# Fitting a helical minibinder to an E. coli DUF2877 protein

The site posed a problem of mixed chemistry: a largely helical surface of nonpolar side chains, bordered by charges of both signs. A binder had to cover the greasy part while accommodating polar groups that are costly to strip of water. The target was a DUF2877 domain-containing protein from Escherichia coli, possibly a single domain of it, and the binder was a two-helix protein of 63 residues.

Target sequence: DRNRSHWSTSKTPSYTKSVSWQHHRRAVIQAVNDKQNIASAVASMMGLGIGLTPSADDYLTGLALILFIPGHPAEKYKEEFYLGLQRGKNNTTLLSAITLEAALQQRCRENIHRFIHNIIYDIPGNATQAIEKIKHIGSSSGCDMLYGMADGCALSQTYGGNYVS

Starting binder: METKKEKEEKEYLIKKMNELLKEFKKDFEKEMEKEDSEETEEKGILLFYNFMKKHNKLRKKLQ

Predicted structure:
Amino acid sequence: DRNRSHWSTSKTPSYTKSVSWQHHRRAVIQAVNDKQNIASAVASMMGLGIGLTPSADDYLTGLALILFIPGHPAEKYKEEFYLGLQRGKNNTTLLSAITLEAALQQRCRENIHRFIHNIIYDIPGNATQAIEKIKHIGSSSGCDMLYGMADGCALSQTYGGNYVS
Amino acid sequence: METKKEKEEKEYLIKKMNELLKEFKKDFEKEMEKEDSEETEEKGILLFYNFMKKHNKLRKKLQ
Repeated sequence: DRNRSHWSTSKTPSYTKSVSWQHHRRAVIQAVNDKQNIASAVASMMGLGIGLTPSADDYLTGLALILFIPGHPAEKYKEEFYLGLQRGKNNTTLLSAITLEAALQQRCRENIHRFIHNIIYDIPGNATQAIEKIKHIGSSSGCDMLYGMADGCALSQTYGGNYVS
Repeated sequence: METKKEKEEKEYLIKKMNELLKEFKKDFEKEMEKEDSEETEEKGILLFYNFMKKHNKLRKKLQ
């Protein structure tokens, strides 16, 4: 009955439902906070999930888009993140690996870039209109990516770049 | 040295940002536990949008 649909109306659990997902996500966050083992943590997470762009890679994409905004306290660890991508690229699809590498350079779909930009620079806007633009990408990949972005924002706060103790 | 008032204001802002993050993660994870659908996607995007707007405003006050 779904022979017209070329994508799954997937019942695949999002990465937030997996014990494996939570464990690996916490390891990446811990590695960034510790400023150690970032490459290993990133590589271990790549390729987890189902689909053309695995859910873990979508999370890492969102995380990278925030962490490596110029001025973010973790920006200087971009090379360690990149090294992790290289170690893990054989665990995932070519499309996903390319997408992740682009995210390190702040390259992503224009609607995602504009969405982040408008929020960061407090550009007046309608939340409904912003949601409609992101919704048109229309995949659970968007939600996993948003979770990564949120963790990136949180890491700016707890990473200590703007907080001197 | 910053004043006592300035230090107390920064500590309050950081506490508020931590509370925002905890609430967002709770609400977002609860929504993402549901079966994937257009509705759950829209709700997740809304939660994130509201979180980022509030978080960014508080972060700018710290700077």

All structures and outcomes here were model predictions, and none came from experiment. Each variant was compared with the working design, the best one up to that point. Mutations always refer to the binder, and the target's residues are marked as such.

## The helical faces

L21A shortened a helix 1 leucine that rested on target A154. Against the target, the variant was predicted to perform worse than the working design. It had no reliable bound position. An alanine facing another alanine probably left a gap that leucine had filled.

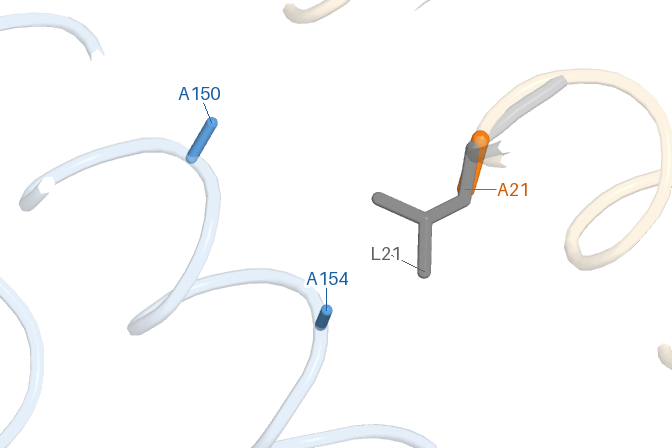
L21A laid onto the earlier design's pose near target A150 and A154, with the old side chain gray, the new one orange and target residues blue. In every panel, a dashed line is a polar contact in that particular model; the discussion ignores those that don't recur across predictions.

F48Y added a hydroxyl to a helix 2 ring surrounded by target F115, L146, M149 and A150. Carrying it, the modelled complex appeared less stable. Its geometry was uncertain, but such nonpolar surroundings would offer a buried hydroxyl little to replace the water it lost.

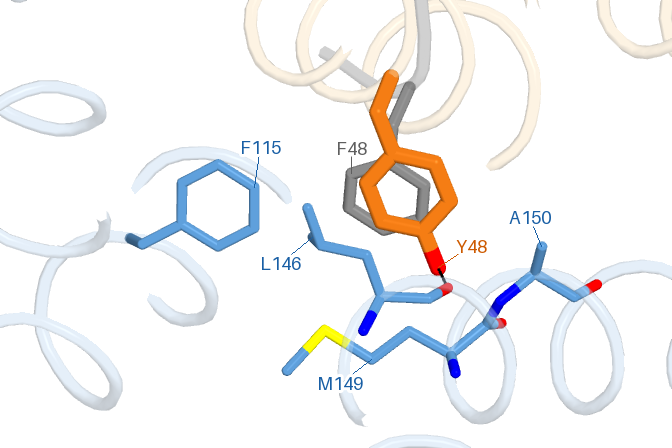
F48Y with target F115, L146, M149 and A150.

H55L and R59S changed two helix 2 residues, one lying against target C153 and the other grazing target S156. Recognition of the target was predicted to deteriorate. No clear binding mode emerged, and the loss could not be assigned to either mutation.

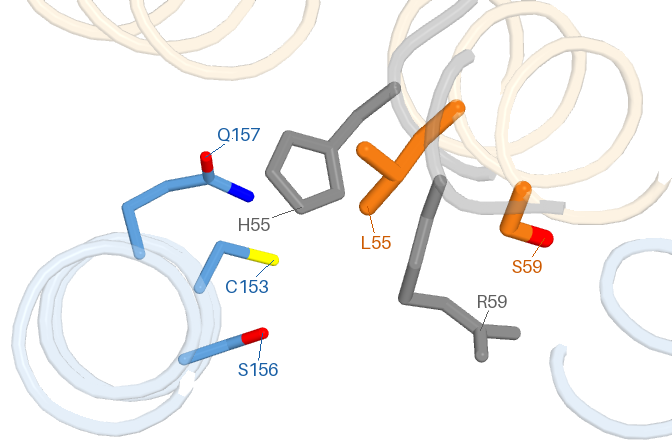
H55L and R59S with target C153, S156 and Q157.

Y49A removed a helix 2 ring that spanned target F115, I119, A127 and A130. The binder was expected to grip more loosely. The model could not place it with certainty, plausibly because a methyl group covers so little of that patch.

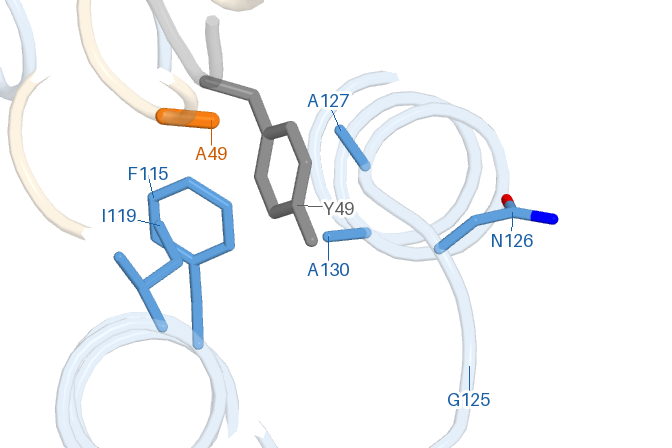
Y49A with target F115, I119, A127 and A130.

M32E and F51E put acids where helix 1 had met target C143 and helix 2 had met target A150. The computed verdict was a loss. The complex was poorly defined, and either charge might have been costly to bury against these uncharged residues.

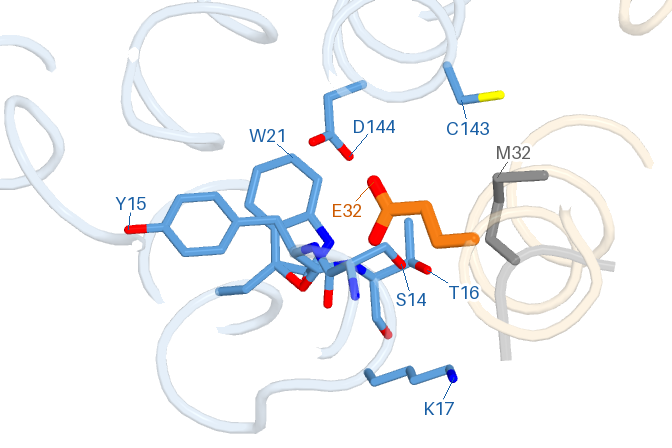
M32E laid onto the earlier design's pose, near target K17, C143 and D144.

## The connecting loop and its neighbours

E33W, K34L and E35L made the end of helix 1 and the start of the loop hydrophobic. E33 had touched target K17 and E35 target K11, while K34 had no steady partner. My read of the prediction was a probable loss in affinity. No dependable pose resulted, and greasy side chains may have been a poor match for this lysine-bearing edge.

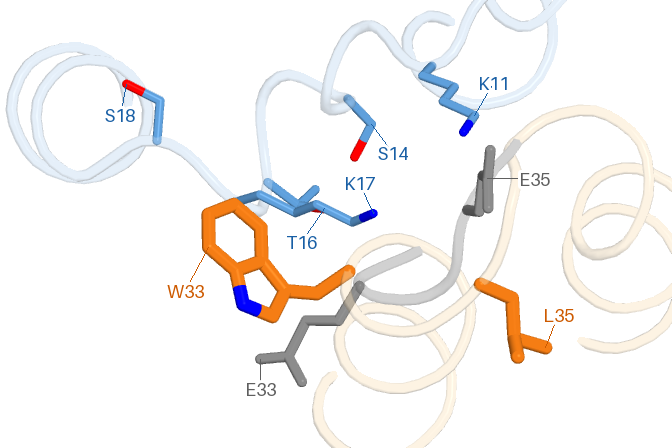
E33W and E35L laid onto the earlier design's pose, near target K11, S14 and K17.

## Polar contacts and the nonpolar centre

E29R replaced a helix 1 glutamate hydrogen-bonded to target Y147, and M52Q replaced a helix 2 methionine lying on target I119 and C153. The variant was predicted to perform far worse. Its placement was unresolved. A reversed charge and an amide on a nonpolar patch were both plausible causes.

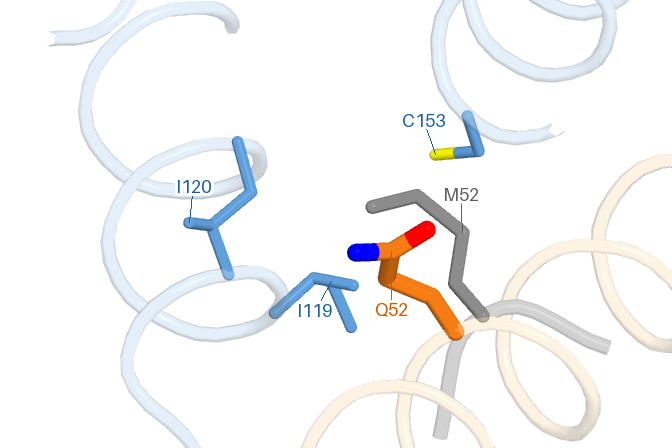
M52Q with target I119, I120 and C153.

K25R altered a helix 1 lysine that formed a salt bridge with target D151, close to the like charge of target R25. The modelled complex appeared about as stable as the working design's. Arginine kept both the attraction and the repulsion and added contact with target Y147. The largely unchanged electrostatics probably explained the tie, and lysine stayed.

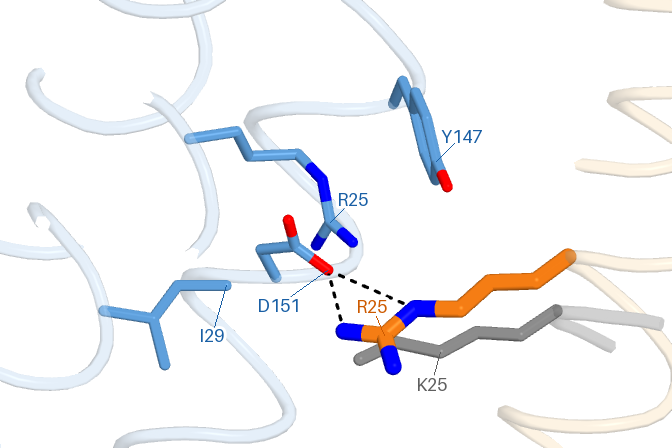
Binder K25R with target R25, Y147 and D151.

E29W and K60M replaced two charged residues, the first hydrogen-bonded to target Y147 and the second, on helix 2, paired with target D122. Recognition was expected to deteriorate. The model settled on no firm arrangement. Methionine could not form the salt bridge, though the bulky tryptophan might equally have been responsible.

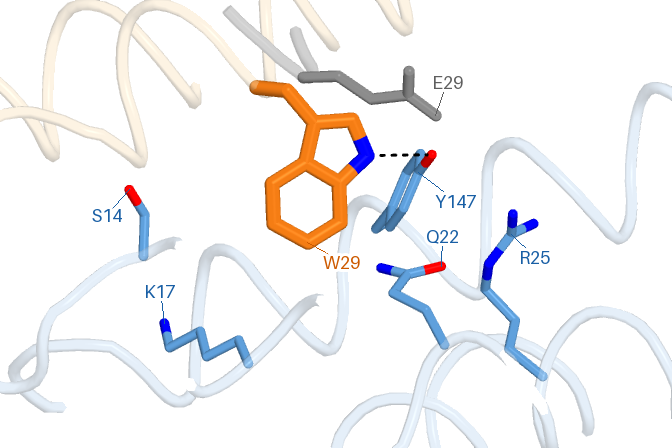
E29W with target K17, R25 and Y147.

Y49N and N56Y exchanged residue types along helix 2. Y49 had covered the patch around target I119, while N56 had hydrogen-bonded to that residue's backbone and touched target I120. The predicted grip was looser. Although no pose was trustworthy, the result agreed with Y49A in suggesting a need for a large side chain at 49. Losing the backbone bond may have added to the cost.

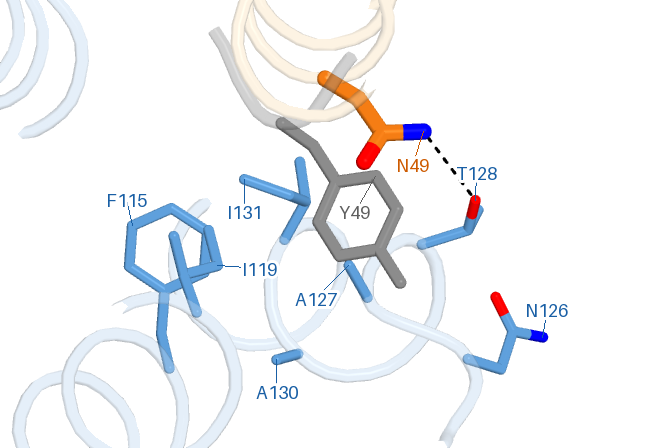
Y49N with target F115, I119, A127 and A130.

L46F enlarged a helix 2 residue touching target I131, while F51V shrank the one touching target A150. The computed result was a loss. The binding mode remained uncertain. Both replacements were hydrophobic, so shape or valine's weaker preference for helices may have mattered.

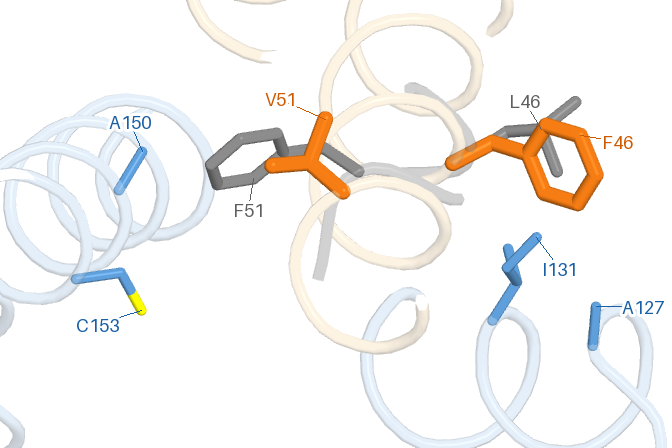
L46F and F51V laid onto the earlier design's pose, near target I131 and A150.

F28H changed a helix 1 ring seated against target C143, L146 and Y147. I read the prediction as a probable drop in affinity. The variant lacked a convincing docked position. Histidine is aromatic but smaller and more polar, which likely suited this surface less well.

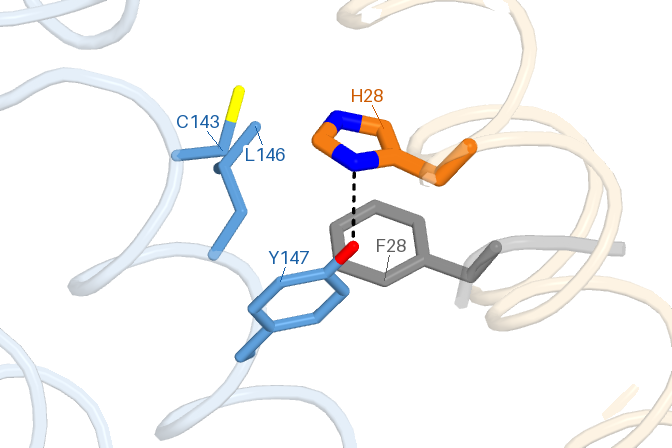
F28H with target C143, L146 and Y147.

## The ends of the helices and the second helix's face

E33D shortened the acid touching target K17, and Q63A trimmed the last residue, which brushed target N162. The variant was predicted to perform on par with the working design. Aspartate still reached target K17, while alanine had no lasting contact. Little had apparently changed, and neither mutation was kept.

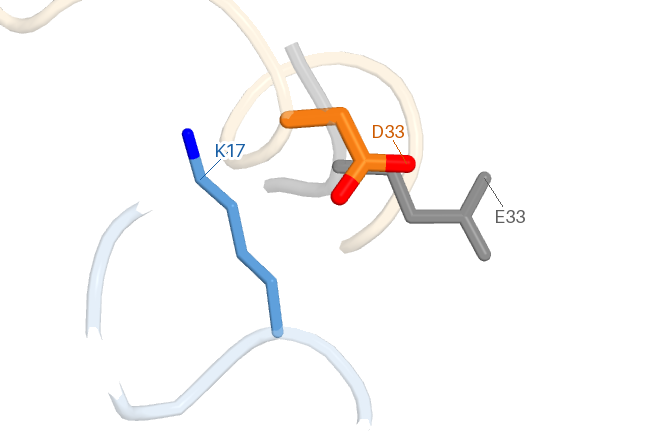
E33D with target K17.

E42R, F48Y and F51Y all fell on helix 2. E42 had formed a salt bridge with target K135, F48 had sat among target F115, L146, M149 and A150, and F51 had touched target A150. The modelled complex appeared less stable. It had no well-defined structure. F48Y had already lost alone, so the other two mutations could not be judged, though arginine would be expected to repel target K135.

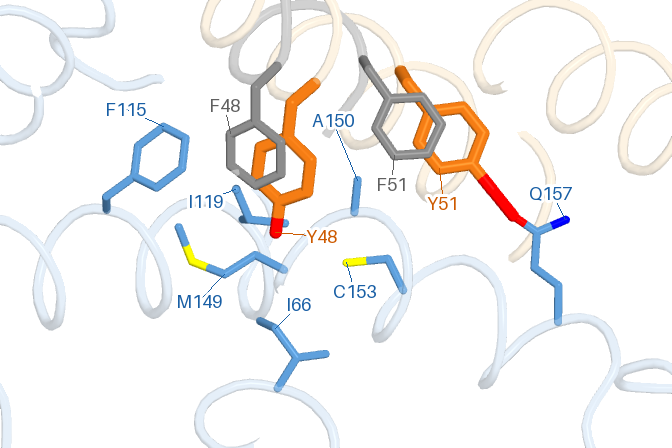
F48Y and F51Y with target F115, M149, A150 and C153.

F51L and L62V reduced two helix 2 side chains that rested on target A150 and Y163, respectively. Predicted recognition deteriorated. The binder could not be positioned reliably. Each replacement of F51 had accompanied a loss, which hinted that its ring fitted well, but none had been tested alone.

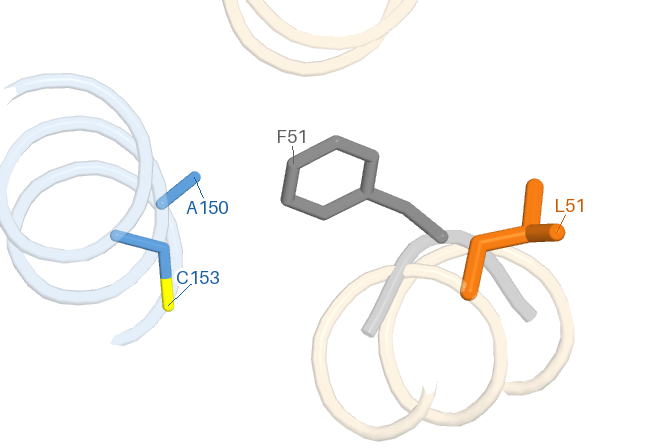
F51L laid onto the earlier design's pose, near target A150 and C153.

## Around the turn into the second helix

D36P changed a loop residue that skimmed target T12, S14 and S140. With it came two helix 2 mutations: E41Q, at a residue loosely touching target K135, C143 and their neighbours, and I45L, at one packed against target I131, I134, K135 and L146. The binder was predicted to grip more tightly, and this became the working design.

P36 settled on target S140, Q41 met target K135 and C143, and L45 reached target F115 in place of K135. Elsewhere, binder M17 and L21 gained contacts with target Q157, and binder F28 shifted from target C143 toward A150. Binder K25 lost both its salt bridge and its nearby like charge. A stiffer loop, a neutral amide and a better-fitting leucine could each have helped.

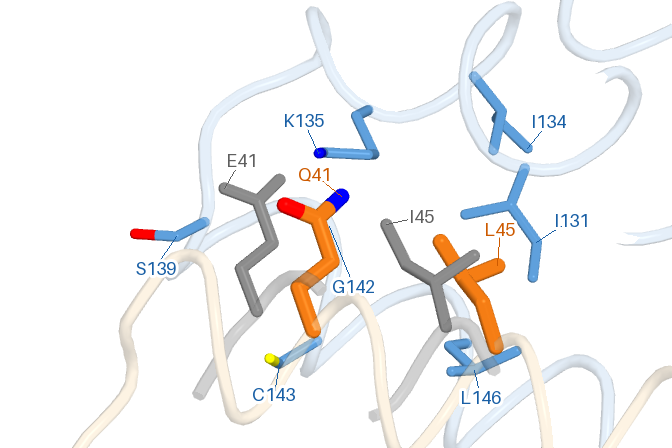
E41Q and I45L with target I131, I134, K135, C143 and L146.

E33R and E35G replaced two acids beside the turn. By then E33 had no steady partner, and E35 only brushed target S14. The computed verdict was a gain, and both mutations were carried forward. R33 grazed target Y147 and G35 made no regular contact, but binder M32 now reached target L146 and binder P36 reached target C143. The benefit may have been indirect, with glycine letting the turn sit closer.

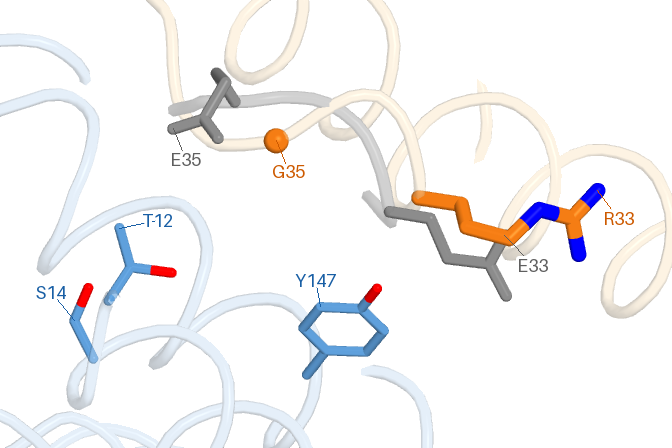
E33R and E35G with target T12, S14 and Y147.

## The central rings and the C-terminal edge

F24I replaced a helix 1 ring on target A150. It was combined with F48Y, whose phenylalanine now touched target F115, I119, L146, M149, A150 and C153. My read was a large predicted loss in affinity. No credible pose was found. The hydroxyl at 48 was again a likely liability, and the missing ring at 24 may have compounded it.

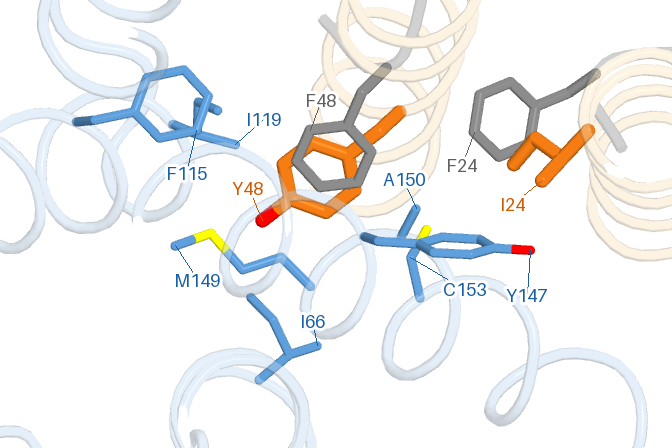
F24I and F48Y with target F115, I119, M149 and A150.

R59K changed the helix 2 arginine that made glancing contact with target S156. The variant was predicted to perform better and became the working design. Lysine only brushed target Y163. Elsewhere, binder M17 gained contact with target Y163, binder M32 formed a backbone hydrogen bond to target Y147, and binder E29 approached the like charge of target D151. The lysine's own contacts did not explain the gain.

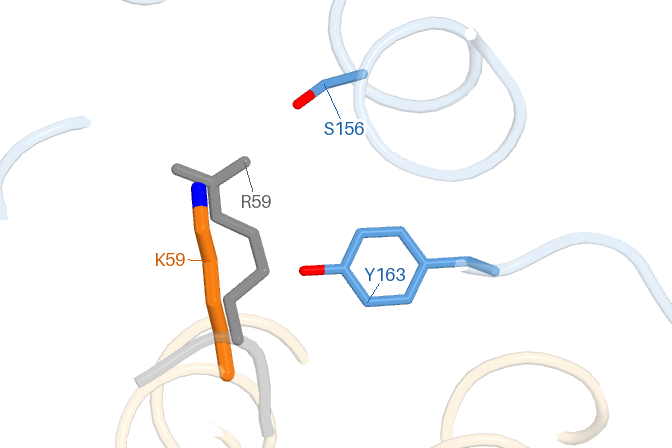
R59K with target S156 and Y163.

## What this target wants

The best design carried E33R, E35G, D36P, E41Q, I45L and R59K. It was predicted to be far better than the start, with a confidently modelled interface.

Final binder: METKKEKEEKEYLIKKMNELLKEFKKDFEKEMRKGPSEETQEKGLLLFYNFMKKHNKLKKKLQ

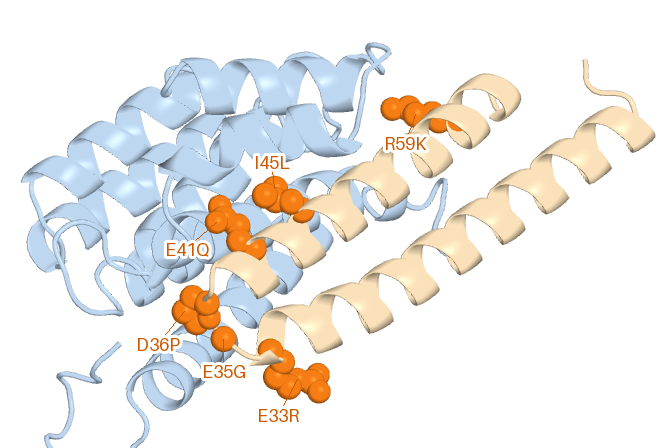
The whole final complex, with the target pale blue, the binder pale orange and side chains that differ from the start as orange spheres.

The predictions favored large nonpolar side chains at the centre. Single mutations supported binder L21 against target A154, binder F28 against target L146 and Y147, binder F48 among target F115, L146 and M149, and binder Y49 over target I119 and A127. Binder F24, M32, L45, L46 and M52 extended that surface, although they were only changed in combinations.

Around it, the final model favored matched polar partners: binder E29 with target R25, binder E42 with target K135, binder K53 and K60 with target D122, binder N18 and H55 with target Q157, and binder N56 with the backbone of target I119.

The predicted gains came from a turn containing G35 and P36, together with R33, Q41 and L45, and from lysine at 59. The predictions argued against shrinking the central side chains, making them more polar, even by one hydroxyl at 48, or loading the turn with bulky hydrophobic residues.